User: The target is the molybdopterin synthase catalytic subunit from Actinomycetota.

Target sequence: MSAVKRAAVVDEPLDAASHSALVEGPGLGAVVTFCGVVRNHDQDRHVVRLDYEAHPTAETVLRRLVEDCLTRHPADAVAVSHRYGSLTVGDPAFVVAVSSAHRREAFDCAEAIVEVVKTELPMWKHQTFGDGTSEWVASA

Starting minibinder sequence: VPRLPHYTEEDLEELFEAQIEAKRLRGEAEDSGASPEEVARLERRWVAAADAMLYALVVFRRQ

This is the structural model for those sequences.
């Protein structure tokens, strides 16, 4: 049975609780869940909207990145999703859930996944601010 | 180190719009039952546009 329960790049709302549920199991004493949420400010500018787009290969890349992280930071189960499309303040954009017997393994794996996705997942975003200006940012 | 091209914010906007349009055309063709060959051709165009957008973003951030 694969430790990777989910690795998806999708255009529908994400739910952090559903990801935690995917990785639960008997004997797994730790579940760590990270949720990257659209904030109302970036560098003191008011964010109104965030539009994510993904390279066509993004989901394949995501699965590879997660599997590589598990090699270096073993854990029992992982569920990861990144949303694309138009998001507003408060919408989850990125969810990682990791489970293991003990908390250190879950924290280490979750942190590794969050960091590698932020730097290597082929996605980009277009932020629109309250003053009508916008800016482009590569990946998370 | 090779000389990198220069991108403006207008260039990034144009590349973004091209990538979105390529994605839309590929999706529309698939939804309307176009041949597998036509869908594959449009997918290659979408991939190329996405590659161009990512390259431009990396270069833009280094300027």
């Amino acid at each position: 049975m694969s430790a990777v329960k989910r690795a998806a790049v999708v255009d529908e709302p994400l739910d952090a609780a559903s990801h935690s549920a995917l990785v639960e199991g008997p004997g797994l004493g730790a579940v760590v869940t990270f949720c990257g949420v659209v904030r109302n400010h970036d560098q003191d500018r008011h964010v109104v909207r965030l539009d994510y787009e993904a390279h066509p290969t993004a989901e394949t890349v995501l699965r590879r990145l997660v599997e590589d992280c598990l090699t270096r930071h073993p854990a029992d189960a992982v569920a990861v999703s990144h949303r694309y499309g138009s998001l507003t303040v408060g919408d989850p954009a990125f969810v990682v859930a990791v489970s293991s017997a003990h908390r250190r393994e879950a924290f280490d794996c979750a942190e590794a996944i969050v960091e590698v996705v932020k730097t290597e997942l082929p996605m980009w975003k277009h932020q629109t601010f309250g003053d009508g200006t916008s800016e482009w940012v590569a990946s998370a | 180190v090779p000389r990198l091209p220069h991108y403006t914010e207008e260039d990034l906007e144009e590349l973004f719009e091209a990538q979105i349009e390529a994605k839309r055309l590929r999706g529309e063709a698939e939804d309307s039952g176009a041949s597998p060959e036509e869908v594959a051709r449009l997918e290659r165009r979408w991939v190329a546009a996405a590659d161009a957008m990512l390259y431009a973003l990396v270069v833009f951030r280094r300027q």

Expert: All the structures and binding effects here are computed predictions, not measurements.

User: What does A50L do to the starting binder?

Expert: A50L is predicted to diminish binding. In the parent, A50 on the binder's second helix rests against the target's loop residues H55 and P56. With leucine, the model cannot place the binder reliably, so the new contacts are unknown. The spot may be too tight for a larger side chain.

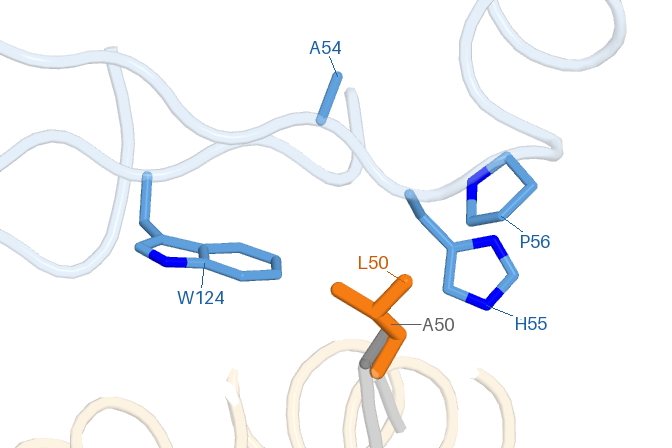
A50L is shown near target A54, H55, P56 and W124, with the old side chain gray, the new one orange and target residues blue. Throughout, dashed lines are the polar contacts of just the one model drawn; only those that persist from model to model count as bonds in the text.

User: How about V47L, a turn earlier on that helix?

Expert: This mutant is less likely to bind, by the model. The binder's V47 touches the ring of target P56, while the leucine version has no dependable placement. Both side chains are hydrophobic, which suggests that valine's compact shape matters.

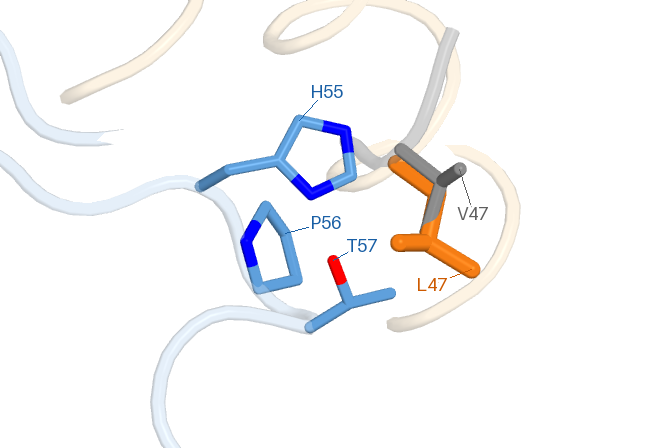
V47L is shown with target H55, P56 and T57.

User: And A50E?

Expert: The change is computed to be unfavorable, and the binder's position becomes uncertain. Glutamate brings extra length and a charge to where alanine meets target H55 and P56. Since uncharged leucine also does worse, size may be the shared problem.

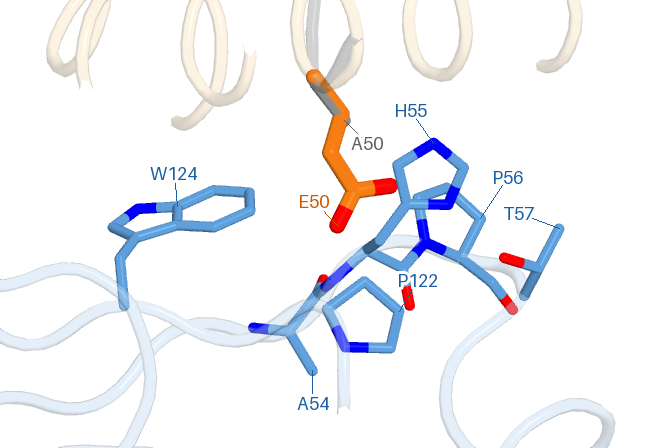
A50E, laid onto the parent's pose, is shown with target A54, H55, P56, T57, P122 and W124.

User: What happens with K23E, on the first helix?

Expert: The model makes this mutant less likely to bind. The binder's K23 forms a salt bridge with E53 on a target strand. No trustworthy arrangement emerges with glutamate, but replacing an attraction with a pair of negative charges is a plausible cause.

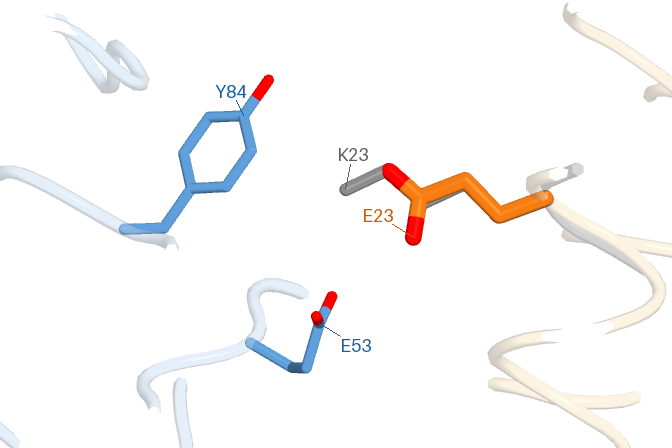
K23E is shown with target E53 and Y84.

User: What about V47F?

Expert: V47F is predicted to diminish binding. Valine's contact with target P56 gives way to an unsettled complex. Aromatic rings often sit well against proline, but phenylalanine, like leucine, may be too big for this spot.

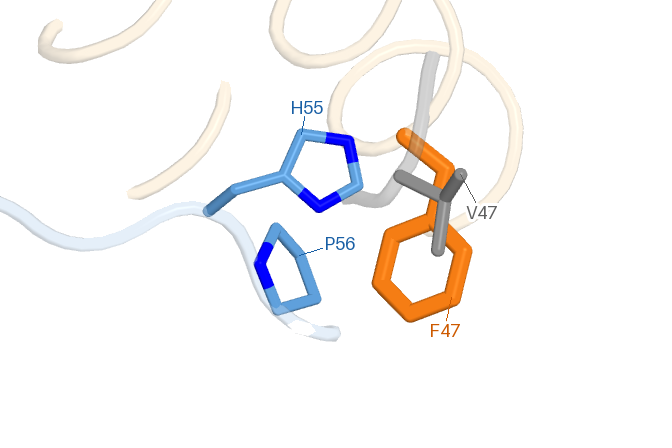
V47F is shown with target H55 and P56.

User: How does F16N fare?

Expert: It is predicted to boost binding greatly, and this mutant becomes the parent. On the binder's first helix, F16 lies against target E53, W124 and W136. Asparagine keeps the W136 contact and hydrogen bonds to W124, while the binder's Q19 gains a hydrogen bond to E53. Tryptophan offers a polar NH as well as a greasy face, and a small amide probably suits this partly polar spot better than a bulky ring.

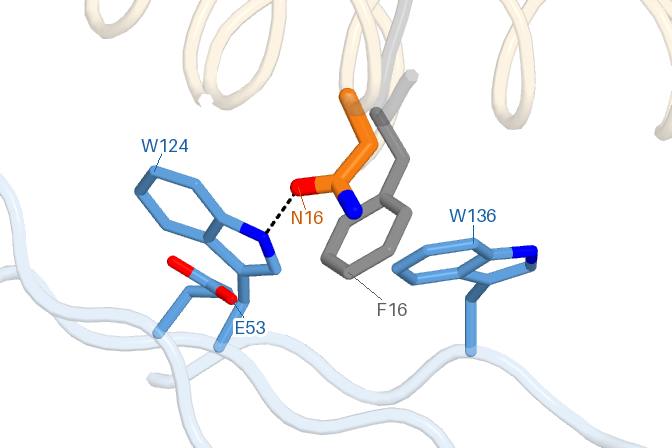
F16N is shown with target E53, W124 and W136.

User: What does K23E do in this new parent?

Expert: It is again computed to be unfavorable. This time the complex can be interpreted: the salt bridge is gone, and the binder's E23 sits close to target E53. That supports charge repulsion as part of the explanation.

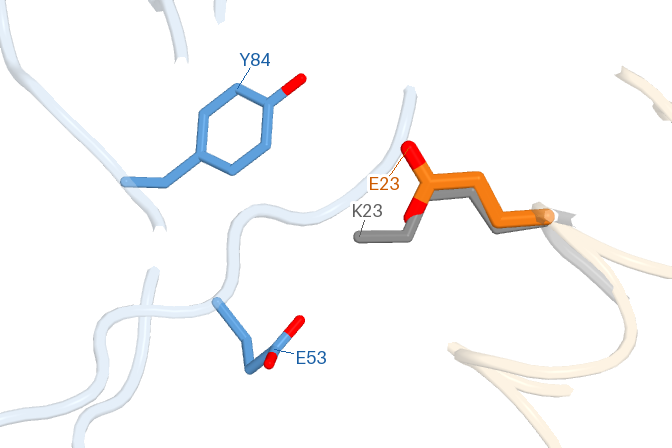
K23E in the new parent is shown with target E53 and Y84.

User: What about W46F+L54R?

Expert: The mutant is far less likely to bind, by the model. Both changes lie on the binder's second helix. F46 still touches target P56, as tryptophan does. L54 nestles among target H55, P122 and W124, but arginine retains only P122. A charged group probably fits poorly among those rings, although its effect cannot be separated from that of the smaller aromatic at 46.

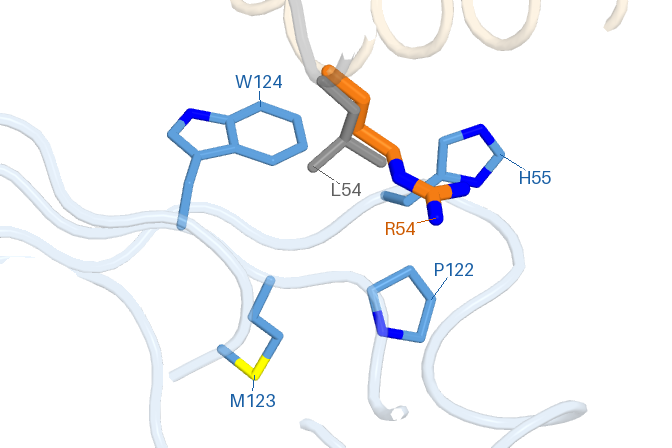
L54R is shown with target H55, P122, M123 and W124.

User: And L12K+M53R?

Expert: Together they are predicted to diminish binding sharply, leaving no reliable picture of the complex. In the parent, the binder's L12 touches target W136, and its M53 spans W124 and W136. Positive side chains can pair with tryptophan rings, but this surface seems to prefer the hydrophobic originals. Either change, or both, could be responsible.

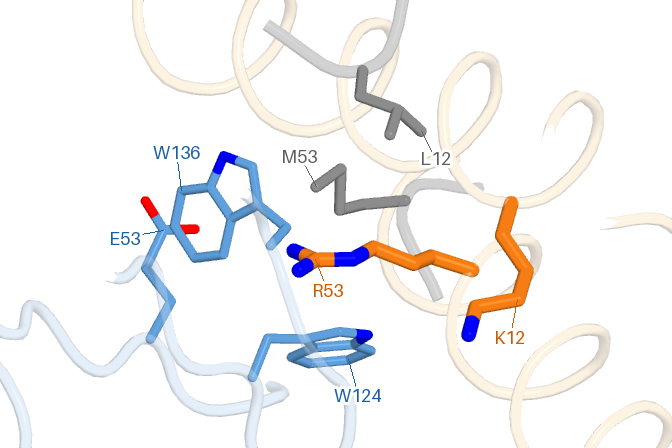
M53R and L12K are shown with target E53, W124 and W136.

User: What comes of D51H?

Expert: D51H is computed to be highly unfavorable. The binder's D51, on the second helix, hydrogen bonds to target H55, whereas histidine only grazes it. A short carboxylate is a good acceptor for a histidine NH, and the replacement ring probably cannot reproduce that pairing.

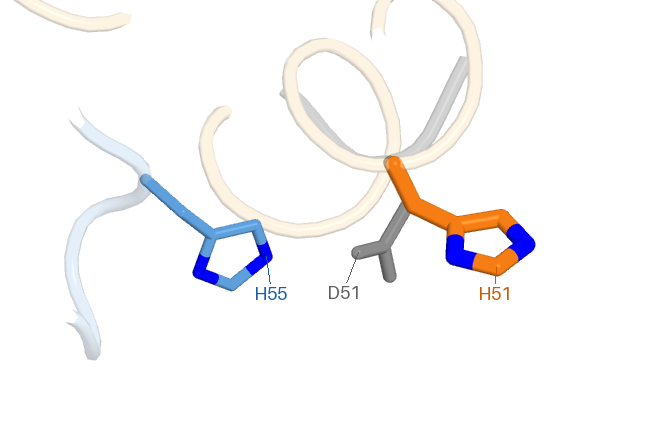
D51H is shown with target H55.

User: How does N16H+K23N turn out?

Expert: By the model, this mutant is much less likely to bind. The pair removes the binder's N16, which hydrogen bonds to target W124 and touches W136, along with the lysine that bridges to target E53. The resulting placement is uncertain. Histidine may be too bulky at 16, and asparagine is short and neutral at 23, but their separate costs are unknown.

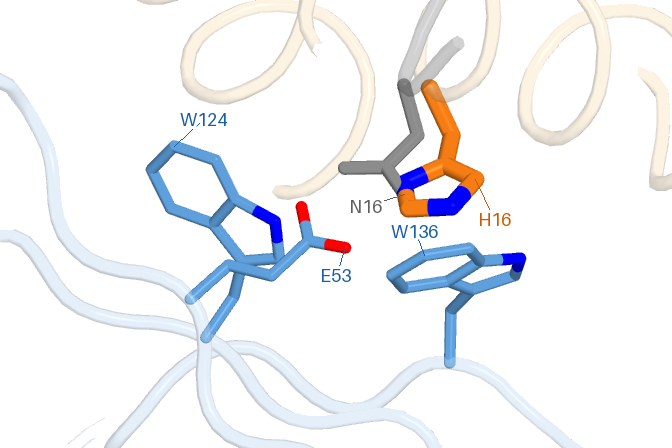
N16H is shown with target E53, W124 and W136.

User: What about V47P+A50Y?

Expert: A large drop in binding is predicted, with no convincing arrangement of the chains. The binder's V47 and A50 both meet target P56 in the parent, and A50 also touches H55. Proline can disrupt a helix, and tyrosine is bigger than the other replacements that do worse at 50. Either could contribute.

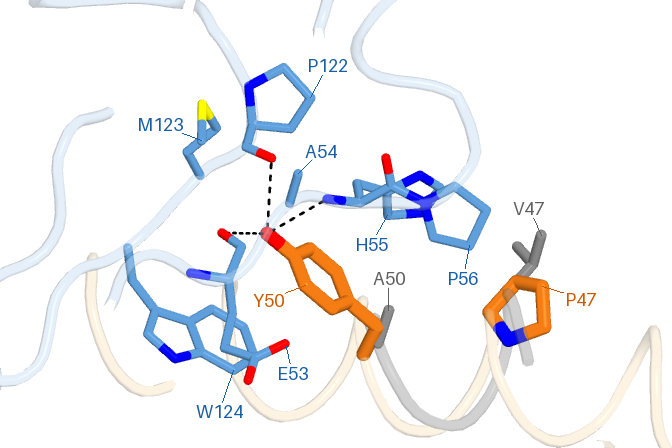
A50Y and V47P are shown with target E53, A54, H55, P56, P122, M123 and W124.

User: And D51Q?

Expert: This change is computed to be unfavorable. Glutamine still hydrogen bonds to target H55, so the contacts alone do not explain the loss. Alongside the larger penalty for histidine, it suggests that the bond helps and that aspartate's charge or shorter reach adds something more.

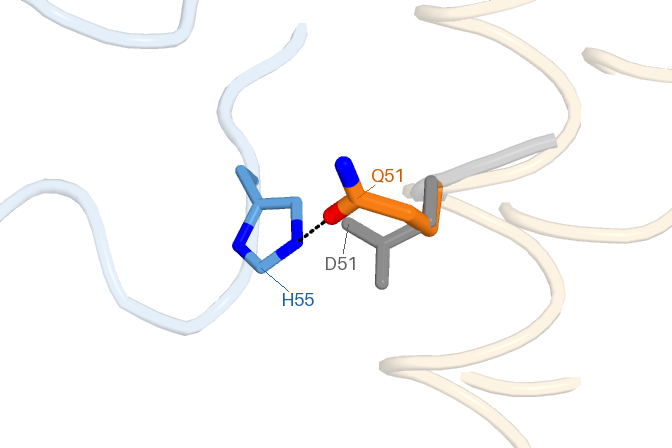
D51Q is shown with target H55.

User: What does L12N do?

Expert: L12N is predicted to diminish binding. Both side chains touch target W136 from the binder's first helix, so no partner is lost. Leucine's hydrocarbon surface presumably makes a better match for the tryptophan ring than a polar amide does.

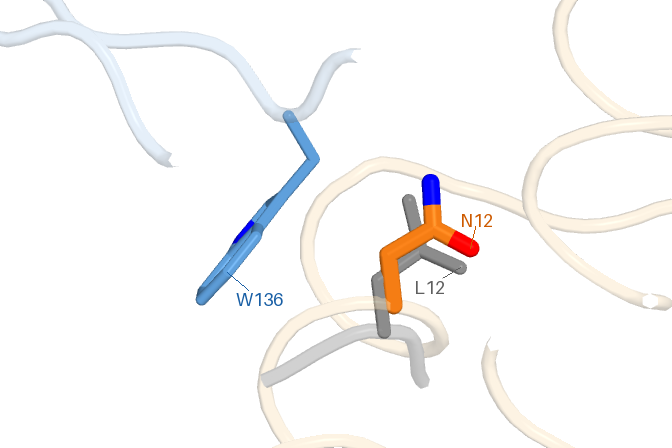
L12N is shown with target W136.

User: How about W46L?

Expert: The mutant is less likely to bind, by the model. Leucine at binder position 46 still reaches target P56, but tryptophan's broad, flat face may cover the proline more fully. That would also fit the result for W46F+L54R, though that pair does not isolate this position.

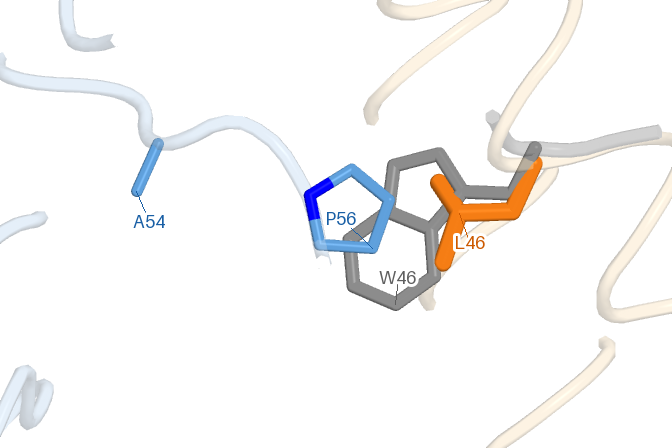
W46L is shown with target A54 and P56.

User: What happens with Q19F?

Expert: Q19F is computed to be favorable and is carried into the parent. On the binder's first helix, Q19 hydrogen bonds to target E53 and touches W124. Phenylalanine gives up that bond and lies against both residues. Meanwhile, the binder's A50 trades target P56 for W124, and its I20 loses contact with E53. Better nonpolar coverage around W124 seems to outweigh those losses.

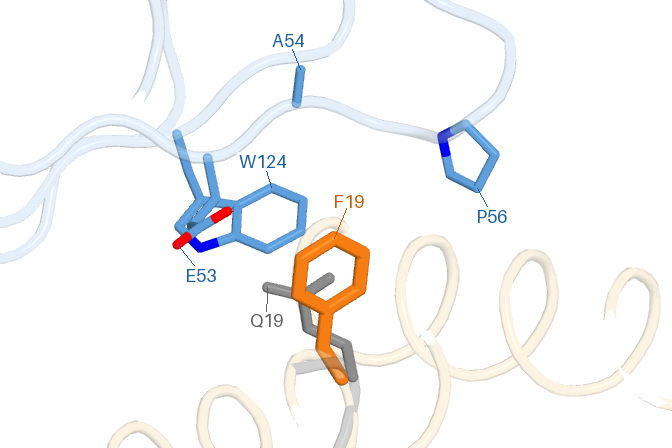
Q19F is shown with target E53, A54, P56 and W124.

User: And M53L in the binder?

Expert: It is predicted to diminish binding substantially. Methionine reaches both target W124 and W136, but leucine reaches only W124. Elsewhere, the binder's N16 loses its hydrogen bond to W124, its A50 shifts from W124 back to P56, and its L57 loses target A138. Methionine's long, flexible chain appears to seat the binder across the tryptophans in a way that branched leucine cannot.

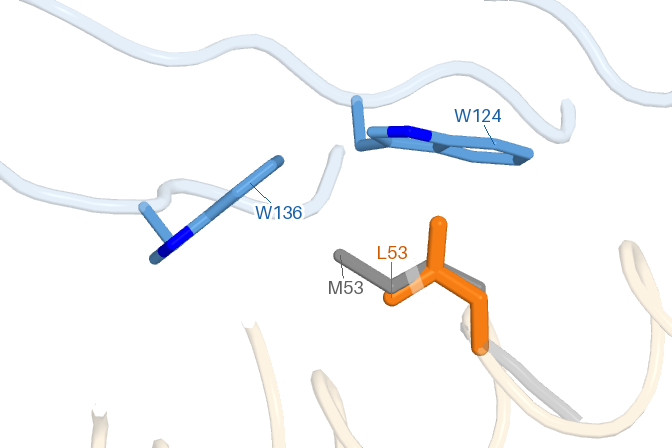
M53L is shown with target W124 and W136.

User: What about P5D+S32R?

Expert: This mutant is more likely to bind, by the model, and becomes the parent. Binder position 5 is in a loop and 32 is on the first helix. Neither touches the target consistently before or after, so contacts do not explain the gain. An effect on the binder's own structure is possible, and neither change can be credited alone.

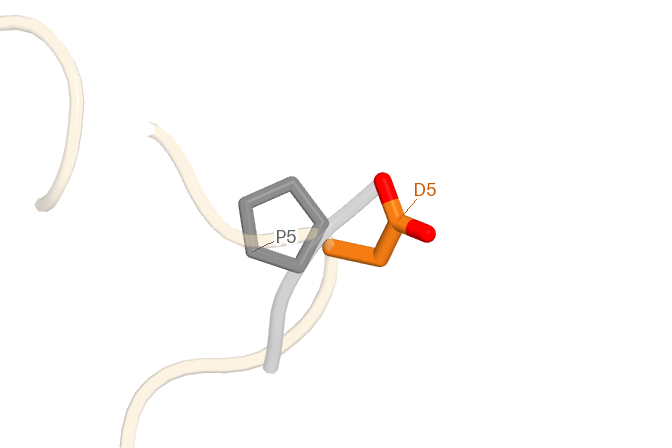
P5D is shown, with no target residue close enough to be drawn.

User: How does N16V fare?

Expert: It is computed to be strongly unfavorable. The binder's N16 hydrogen bonds to target W124 and touches W136, while valine leaves the binder's placement in doubt. Valine is similar in size, but its side chain cannot hydrogen bond and is less suited to a helix. Simply being smaller than the original phenylalanine is apparently not enough.

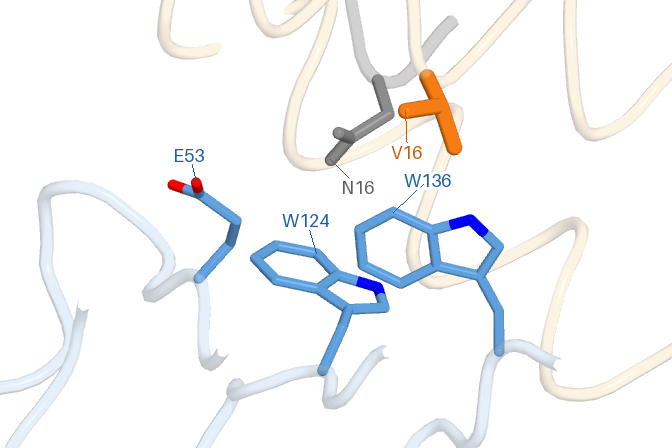
N16V is shown with target E53, W124 and W136.

User: Which design comes out best overall?

Expert: The one carrying P5D+F16N+Q19F+S32R. By the model, it is far more likely to bind than the starting design, and its interface is predicted with confidence.

Final sequence: VPRLDHYTEEDLEELNEAFIEAKRLRGEAEDRGASPEEVARLERRWVAAADAMLYALVVFRRQ

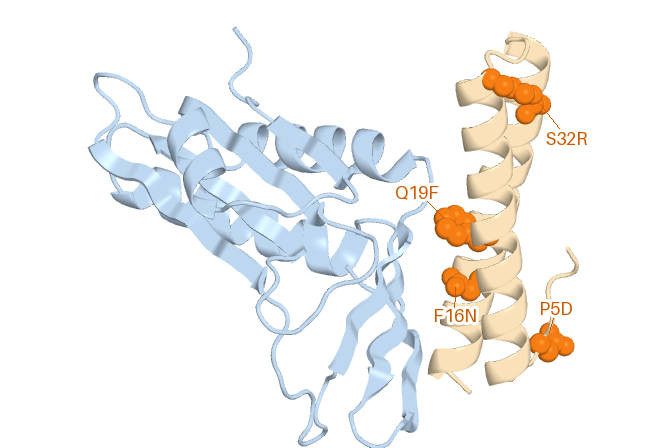
The whole final complex is shown, with the target pale blue, the binder pale orange and side chains that differ from the start as orange spheres.

User: So what does this target want from a binder?

Expert: The predictions favor a closely fitted, mostly hydrophobic cover for target W124 and W136, with a few well-placed polar partners. On the binder, that means leucine at 12, an aromatic ring at 19 and flexible methionine at 53. Position 16 favors asparagine, whose small amide hydrogen bonds to W124. The binder's L54 lies against target H55, P122 and W124, though it is changed only as part of a pair. Its E13 and L57 also touch the tryptophan patch, but their preferences are untested.

Along the target's H55 and P56 loop, the model prefers a broad tryptophan at binder position 46, compact valine at 47, tiny alanine at 50 and aspartate at 51 to hydrogen bond with H55. Target E53 calls for a positive partner, supplied by the binder's K23.

The predictions argue against added bulk at binder positions 47 and 50, a negative charge at 23, phenylalanine or valine at 16, and leucine at 53. More tentatively, since the evidence comes from paired changes, they also disfavor positive charges at binder positions 12, 53 and 54, where hydrophobic side chains meet the target's tryptophans.